A surface that mixes exposed hydrocarbon with charged groups poses a chemical problem: a binder must cover the greasy patches without burying a charge that has no partner. The target here, a bacterial HotDog ACOT-type domain-containing protein, offers such a mixture across helices, strands and loops. The binder is a nanobody, and numbering runs sequentially along each chain rather than following an antibody scheme.

Target sequence: MEKVTSNICKTKDIGTYGNLFGGVMLAWVDEAAGIYAMKKTGEKHMVTLRFGEVLFRKPVKVGDIVEFYCGNGKVGNSSFSFDIKAVVDGIDVFSTDCTLVALDSEGRPKTIDQK

Starting nanobody: EVQLQESGGGLVQAGGSLRLSCAASGSSISFAILGWYRQAPGKQREVVAVILRSGITFYVDSVKGRFTISRDNAKNTVYLQMNSLKPEDTAVYYCNVRRFRRGVREEWGKGTLVTVSS

All structures, and all verdicts on whether an edit strengthens, weakens or maintains binding, come from computation rather than measurement. Each round edits the baseline, the best nanobody so far, initially the starting one.

## Round 1

What does Arg53Thr + Phe58Asn + Arg101Phe do to the starting nanobody?

Predicted affinity decreases sharply, and no reliable complex emerges. In the baseline, CDR2's Arg53 forms a salt bridge with target Asp30, and its neighbour in the loop, Phe58, covers target Phe21, Gly23 and Leu26. CDR3's Arg101 has no consistent partner. Losing a charge pair and a nonpolar contact together may be too costly.

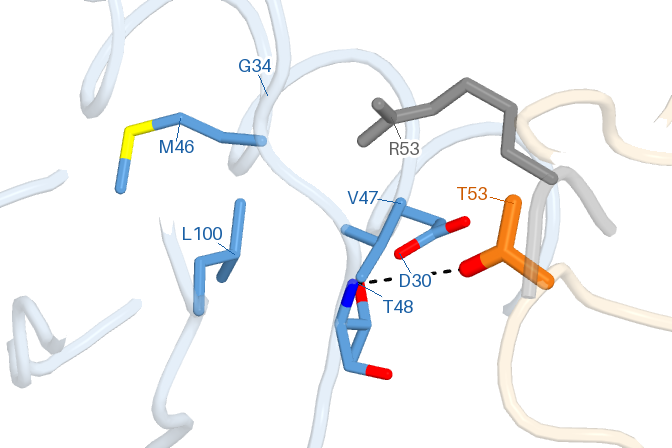
Arg53Thr near target Asp30, Met46 and Thr48, with the old side chain gray, the new one orange and target residues blue. Each close-up shows one of several predicted models, with close polar atoms joined by dashes; the discussion ignores those that don't recur across predictions.

## Round 2

How does Ser54Leu + Phe58Pro + Phe100Tyr fare?

It brings a large increase in predicted affinity and becomes the baseline. In CDR2, Ser54 only grazed target Thr48, whereas leucine lies against the target's Thr48, Arg50 and Phe51. Pro58 still meets target Phe21 and Gly23, and binder Leu52 now reaches target Leu26, which position 58 gives up. CDR3's Tyr100 keeps target Ile35 but leaves Glu31. Broader nonpolar coverage by CDR2 is a plausible cause, though no edit is isolated.

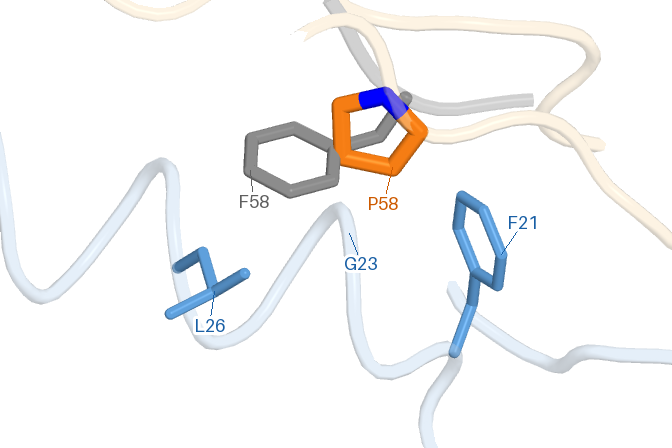
Phe58Pro beside target Phe21, Gly23 and Leu26.

## Round 3

What follows from Ile33Gly + Val50Ser?

A steep decrease in predicted affinity follows, with no dependable placement of the nanobody. CDR1's Ile33 rests on the target helix at Ala27, Asp30 and Glu31, and CDR2's Val50 covers target Gly23. Small alanine and glycine residues let a partner approach a helix closely, so removing the binder's hydrocarbon here probably leaves gaps.

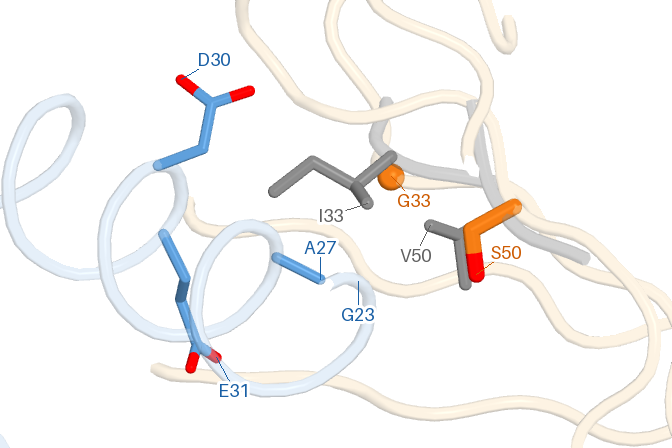
Ile33Gly + Val50Ser overlaid on the baseline pose, near target Gly23, Ala27, Asp30 and Glu31.

## Round 4

Where does Phe31Tyr + Arg53Phe lead?

Predicted affinity decreases greatly, and the binding geometry becomes uncertain. CDR1's Phe31 touches target His45 and Leu103, while binder Arg53 hydrogen-bonds to the backbone of target Asp30. A phenylalanine side chain cannot donate such a bond, and tyrosine adds a hydroxyl that may lack a partner.

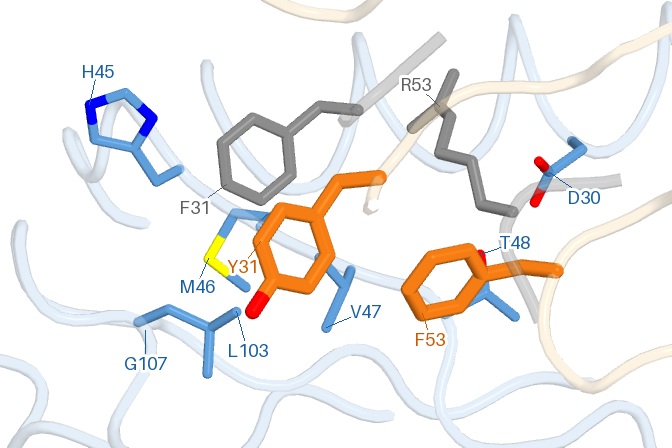
Arg53Phe + Phe31Tyr near target Asp30, His45 and Leu103.

## Round 5

What is the effect of Leu52Trp + Pro58Asn + Arg105His?

The variant shows a large decrease in predicted affinity and cannot be placed reliably. Binder Leu52 fits against target Leu26, Ala27 and Asp30, where tryptophan may be too bulky. Asn58 would bring a polar amide to target Phe21, and histidine is unlikely to keep the salt bridge from CDR3's Arg105 to target Glu31.

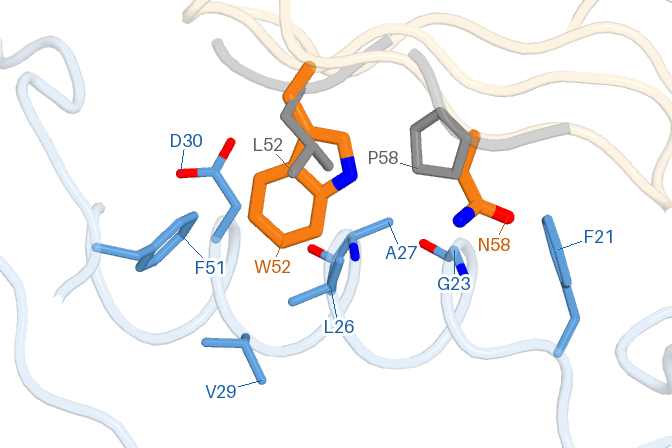
Leu52Trp + Pro58Asn overlaid on the baseline pose, near target Phe21, Leu26 and Ala27.

## Round 6

How does the baseline respond to Arg53Asn + Pro58Thr?

Its predicted affinity decreases steeply, leaving no trustworthy complex. Asparagine can donate hydrogen bonds, but has less reach than the arginine that meets target Asp30. Threonine replaces proline's rigid nonpolar ring beside target Phe21 and Gly23, possibly loosening CDR2.

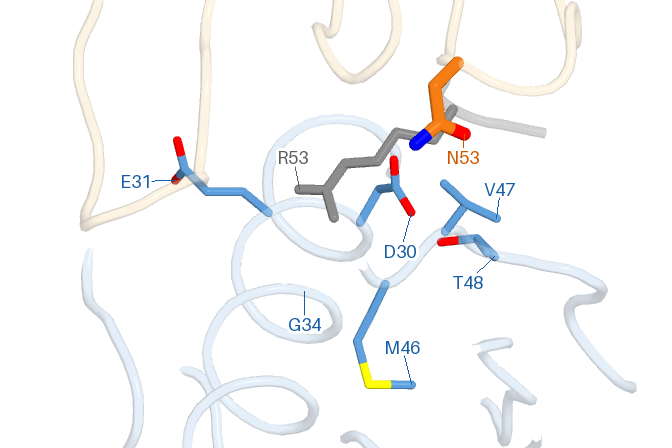
Arg53Asn near target Asp30, Met46 and Thr48.

## Round 7

What comes of Ile33Phe + Leu52Val + Tyr100Asp?

Predicted affinity decreases by a wide margin, with the pose unresolved. Binder Ile33 and Leu52 share target Ala27, and enlarging one while shortening the other may spoil their fit. Asp100 would replace a ring on target Ile35 with a negative charge close to the acidic target Glu31.

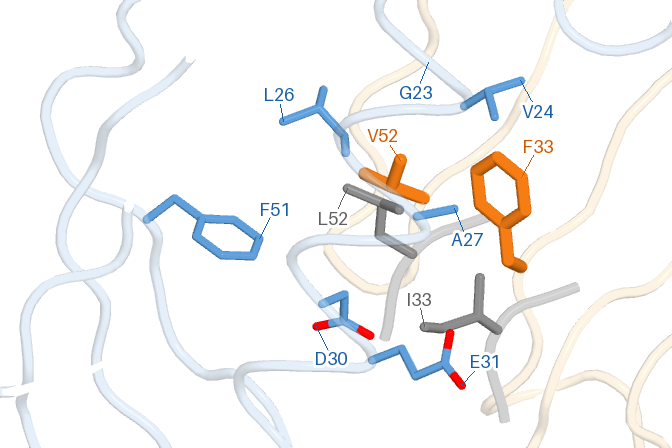
Leu52Val + Ile33Phe around target Leu26, Ala27 and Asp30.

## Round 8

What happens with Leu52Tyr + Arg53Thr?

There is a large decrease in predicted affinity, and no convincing arrangement forms. Tyrosine's rigid ring may crowd the spot that leucine fills on target Leu26 and Ala27. Threonine meanwhile shortens the side chain facing target Asp30, so the two effects cannot be separated.

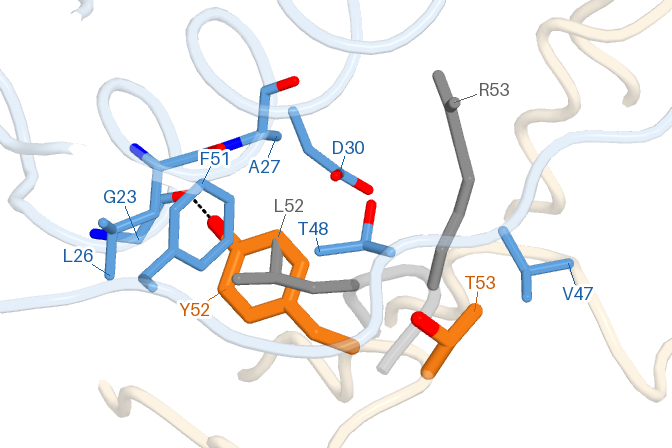
Leu52Tyr + Arg53Thr near target Leu26, Ala27, Asp30 and Thr48.

## Round 9

How does Ile33Thr + Leu52Val + Arg53Lys compare with the baseline?

Predicted affinity decreases strongly, and the nanobody finds no clear position. Threonine and valine both offer less hydrocarbon to target Ala27. Lysine keeps arginine's charge near target Asp30 but not its flat, hydrogen-bonding guanidinium group. Modest substitutions may add up when all touch one helix.

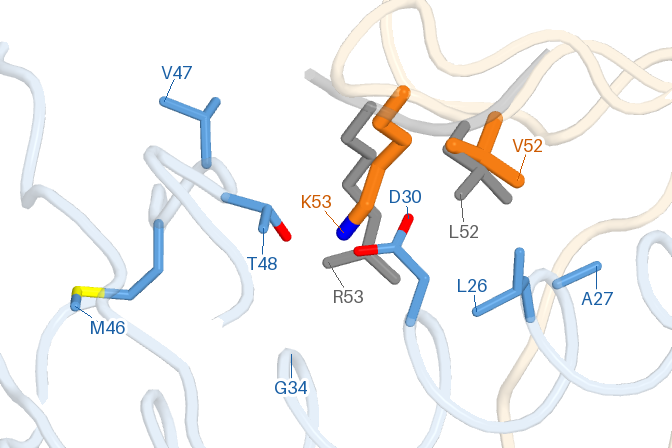
Arg53Lys + Leu52Val near target Leu26, Ala27 and Asp30.

## Round 10

What does Ile33Gln + Leu54Asp + Arg105Lys bring?

It brings a sharp decrease in predicted affinity, without a reliable structure. Polar groups replace the binder's hydrocarbon against target Ala27 and Phe51, and shedding their water would probably be costly. Lysine may also fail to reproduce the hydrogen bonds from binder Arg105 to target Ser6 and Asn7.

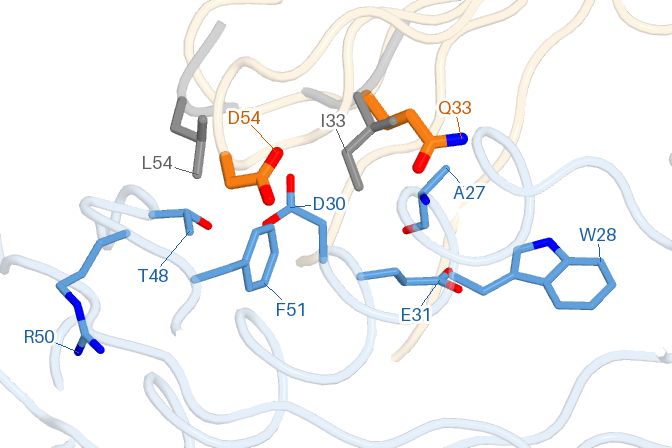
Ile33Gln + Leu54Asp overlaid on the baseline pose, near target Ala27, Thr48, Arg50 and Phe51.

## Round 11

How does Arg53Thr + Tyr100Trp turn out?

Predicted affinity increases, and both edits enter the baseline. Binder Thr53 keeps a backbone hydrogen bond to target Asp30 and also bonds to the side chains of target Asp30 and Thr48. Where tyrosine touched only target Ile35, tryptophan's larger ring spans Glu31, Gly34, Ile35 and Met38. Binder Arg105 loses its bonds to target Ser6 and Asn7.

Both new residues look well matched, though neither earns sole credit. Thr53 also appeared in rounds 1 and 8, so those losses may stem from the accompanying edits or the different background.

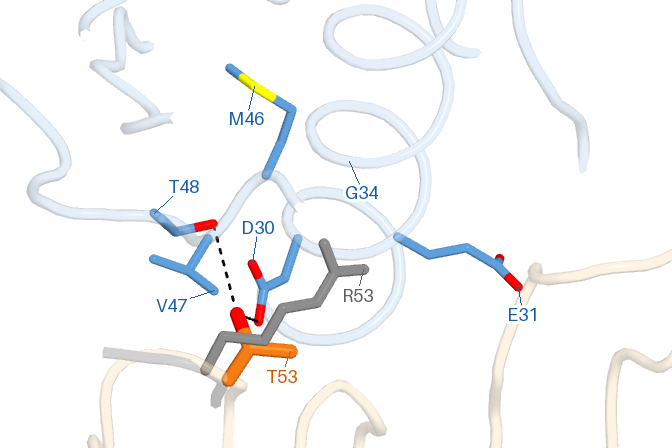
Arg53Thr beside target Asp30 and Thr48.

## Round 12

What results from Leu52Arg + Arg105Thr + Glu106Asp?

A large decrease in predicted affinity results, and the complex is poorly defined. Arginine would push a charge onto nonpolar target Leu26 and Ala27, while Thr105 gives up the salt bridge to target Glu31. CDR3's Glu106 only brushes target Lys12, so shortening it probably matters less.

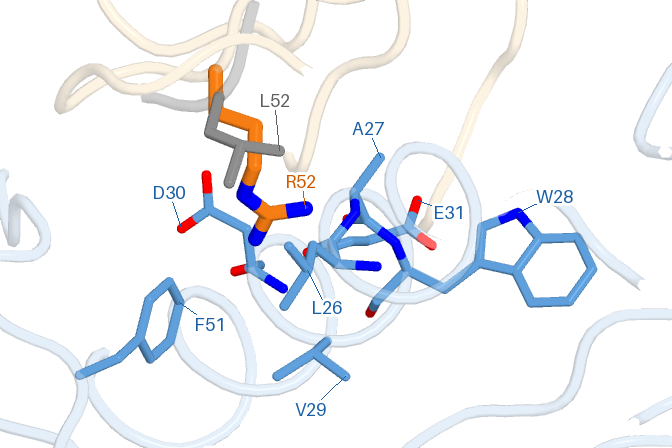
Leu52Arg overlaid on the baseline pose, near target Leu26, Ala27 and Asp30.

## Round 13

What does Leu52Glu + Glu106Gly do?

Predicted affinity decreases heavily, with no credible docking. Glutamate would sit on target Leu26 and Ala27, close to the like-charged Asp30. Since binder Glu106 makes so little contact, position 52 is the likelier cause, although glycine could also loosen CDR3.

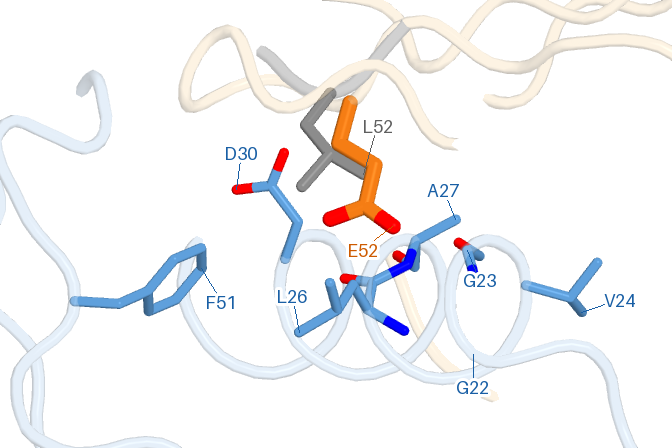
Leu52Glu overlaid on the baseline pose, near target Leu26, Ala27 and Asp30.

## Round 14

Where does Ile33His + Pro58Lys + Arg101Asn leave the design?

Its predicted affinity decreases sharply, although a complex still forms in the model. Binder His33 keeps target Ala27 and Asp30 but loses Glu31. Asn101 gives up arginine's hydrogen bond to target His45 and merely grazes Met38. Lys58 adds contact with target Leu26, yet binder Thr53 loses its backbone bond and close fit to target Asp30. The central helix appears less snugly held.

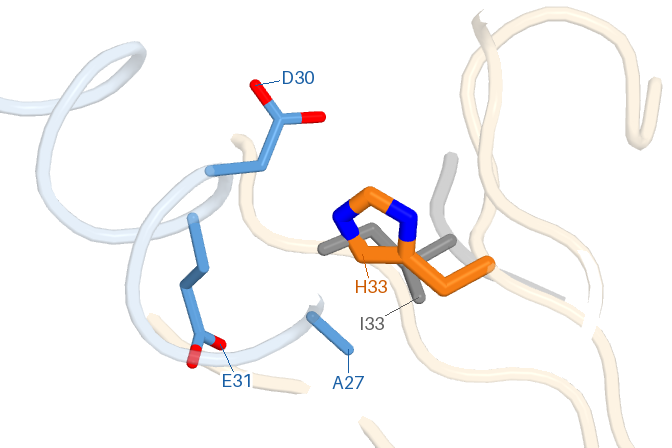
Ile33His beside target Ala27, Asp30 and Glu31.

## Round 15

What is the outcome of Leu52Ile + Arg98Thr + Trp100Phe?

Predicted affinity decreases greatly, and no pose stands out as reliable. CDR3's Arg98 forms a salt bridge with target Glu31 and a hydrogen bond with target Asn7, both probably beyond threonine's reach. Isoleucine changes the branching against target Leu26 and Ala27, and phenylalanine offers target Ile35 a smaller ring.

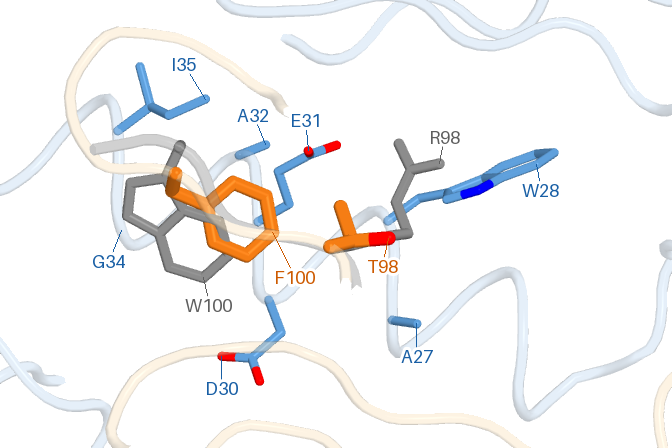
Trp100Phe + Arg98Thr overlaid on the baseline pose, near target Glu31, Gly34 and Ile35.

## Round 16

How does the design fare with Phe31Ile + Arg101Met?

An increase in predicted affinity makes this the new baseline. Binder Ile31 keeps target Val47 and trades Leu103 for His45. Met101 gives up arginine's hydrogen bond to target His45 but lies along both Lys44 and His45. A neutral, flexible chain may suit this loop better than a positive charge beside a lysine, though the two edits share the credit.

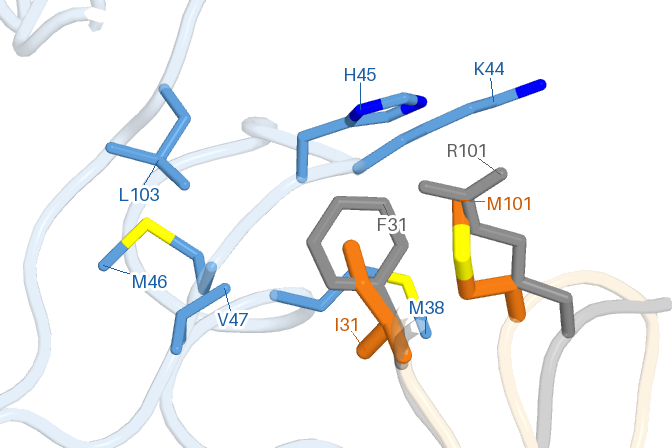
Phe31Ile + Arg101Met near target Lys44, His45 and Val47.

## Round 17

What follows from Ile33Tyr + Thr53Arg + Leu54Asn?

Predicted affinity decreases steeply, and the nanobody's placement is uncertain. Tyrosine may be too large for the space over target Ala27. Arginine removes the threonine hydroxyl that sits between target Asp30 and Thr48, and asparagine replaces leucine's nonpolar contact with target Phe51.

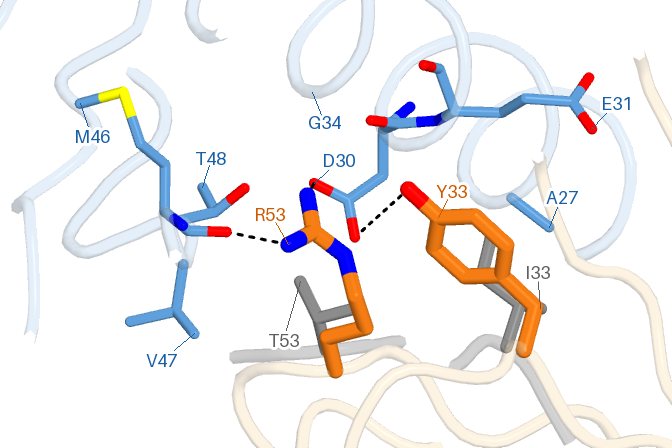
Thr53Arg + Ile33Tyr near target Ala27, Asp30 and Thr48.

## Round 18

What effect does Leu52Gln + Leu54Met + Val104Ala have?

The decrease in predicted affinity is large, with no dependable complex. Methionine stays nonpolar beside target Phe51, and CDR3's Val104 only skims target Glu31 and Ile35. That leaves glutamine's amide against target Leu26 and Ala27 as the main suspect.

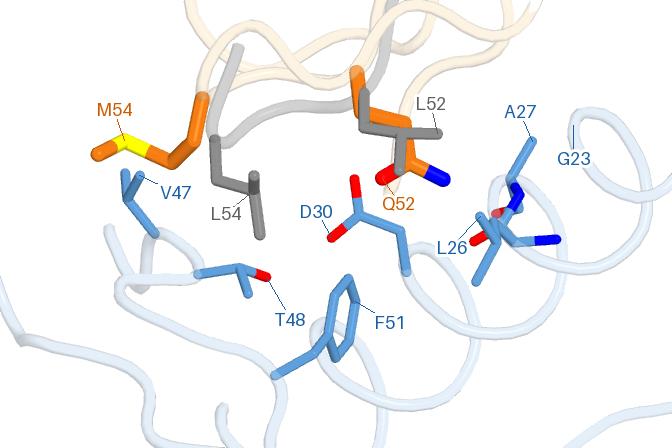
Leu52Gln + Leu54Met overlaid on the baseline pose, near target Leu26, Ala27, Thr48 and Phe51.

## Round 19

How does Thr53Arg + Trp100Phe compare with the baseline?

Predicted affinity decreases sharply, even though the modelled complex holds together. Binder Arg53 forms a salt bridge with target Asp30 but lacks threonine's bond to target Thr48. Phe100 touches target Glu31, Gly34, Ile35 and Met38, and binder Arg105 regains bonds to target Ser6, Asn7 and Glu31. These contacts do not explain the loss, a reminder that more contacts need not mean a better design.

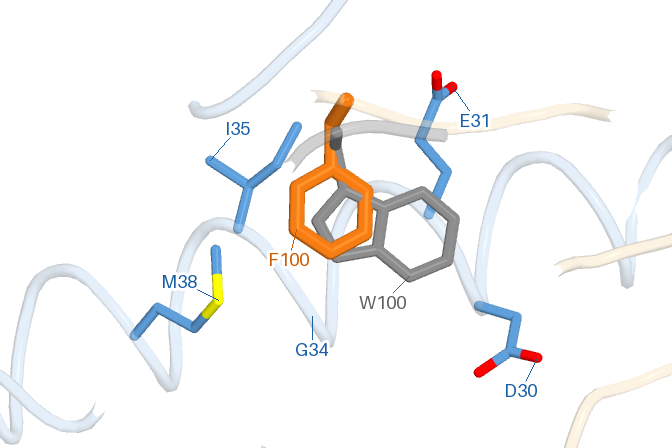
Trp100Phe beside target Glu31, Gly34, Ile35 and Met38.

## What the predictions favor

The best design comes from round 16, with a well-defined modelled interface and a large increase in predicted affinity over the start. It carries Phe31Ile + Arg53Thr + Ser54Leu + Phe58Pro + Phe100Trp + Arg101Met.

Final nanobody: EVQLQESGGGLVQAGGSLRLSCAASGSSISIAILGWYRQAPGKQREVVAVILTLGITPYVDSVKGRFTISRDNAKNTVYLQMNSLKPEDTAVYYCNVRRWMRGVREEWGKGTLVTVSS

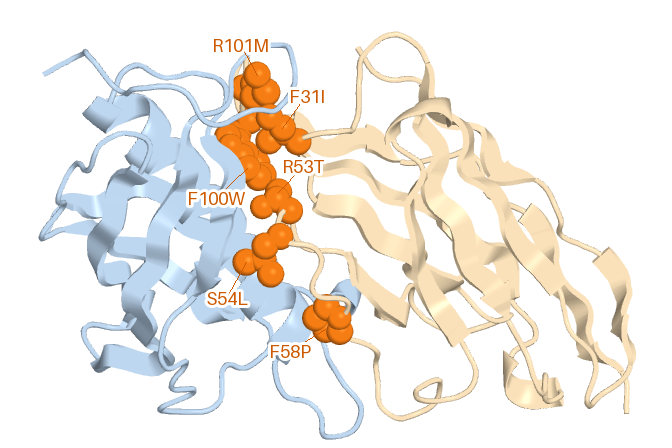
The final complex, with the target pale blue, the binder pale orange and side chains that differ from the start as orange spheres.

The predictions favor medium-sized aliphatic side chains on the target helix around Ala27, supplied by binder Ile33 and Leu52. Every variant replacing either fares much worse, though always with other edits present. Nonpolar coverage continues with binder Val50 and Pro58 at target Gly23, Leu54 at target Phe51, Trp100 at target Gly34 and Ile35, and Ile31 and Met101 around target His45.

The target's acids call for well-placed partners: a short hydroxyl at binder position 53 for Asp30 and Thr48, and an arginine at binder position 98 for Glu31. The nanobody's framework also contributes, unedited, with Tyr37, Val47 and Trp108 meeting target Lys12 and Val60 covering target Phe21.

The predictions argue against shrinking, enlarging or adding polarity at binder positions 33 and 52, against polar replacements at 54 and 58, and against assuming that an extra salt bridge outweighs a close fit.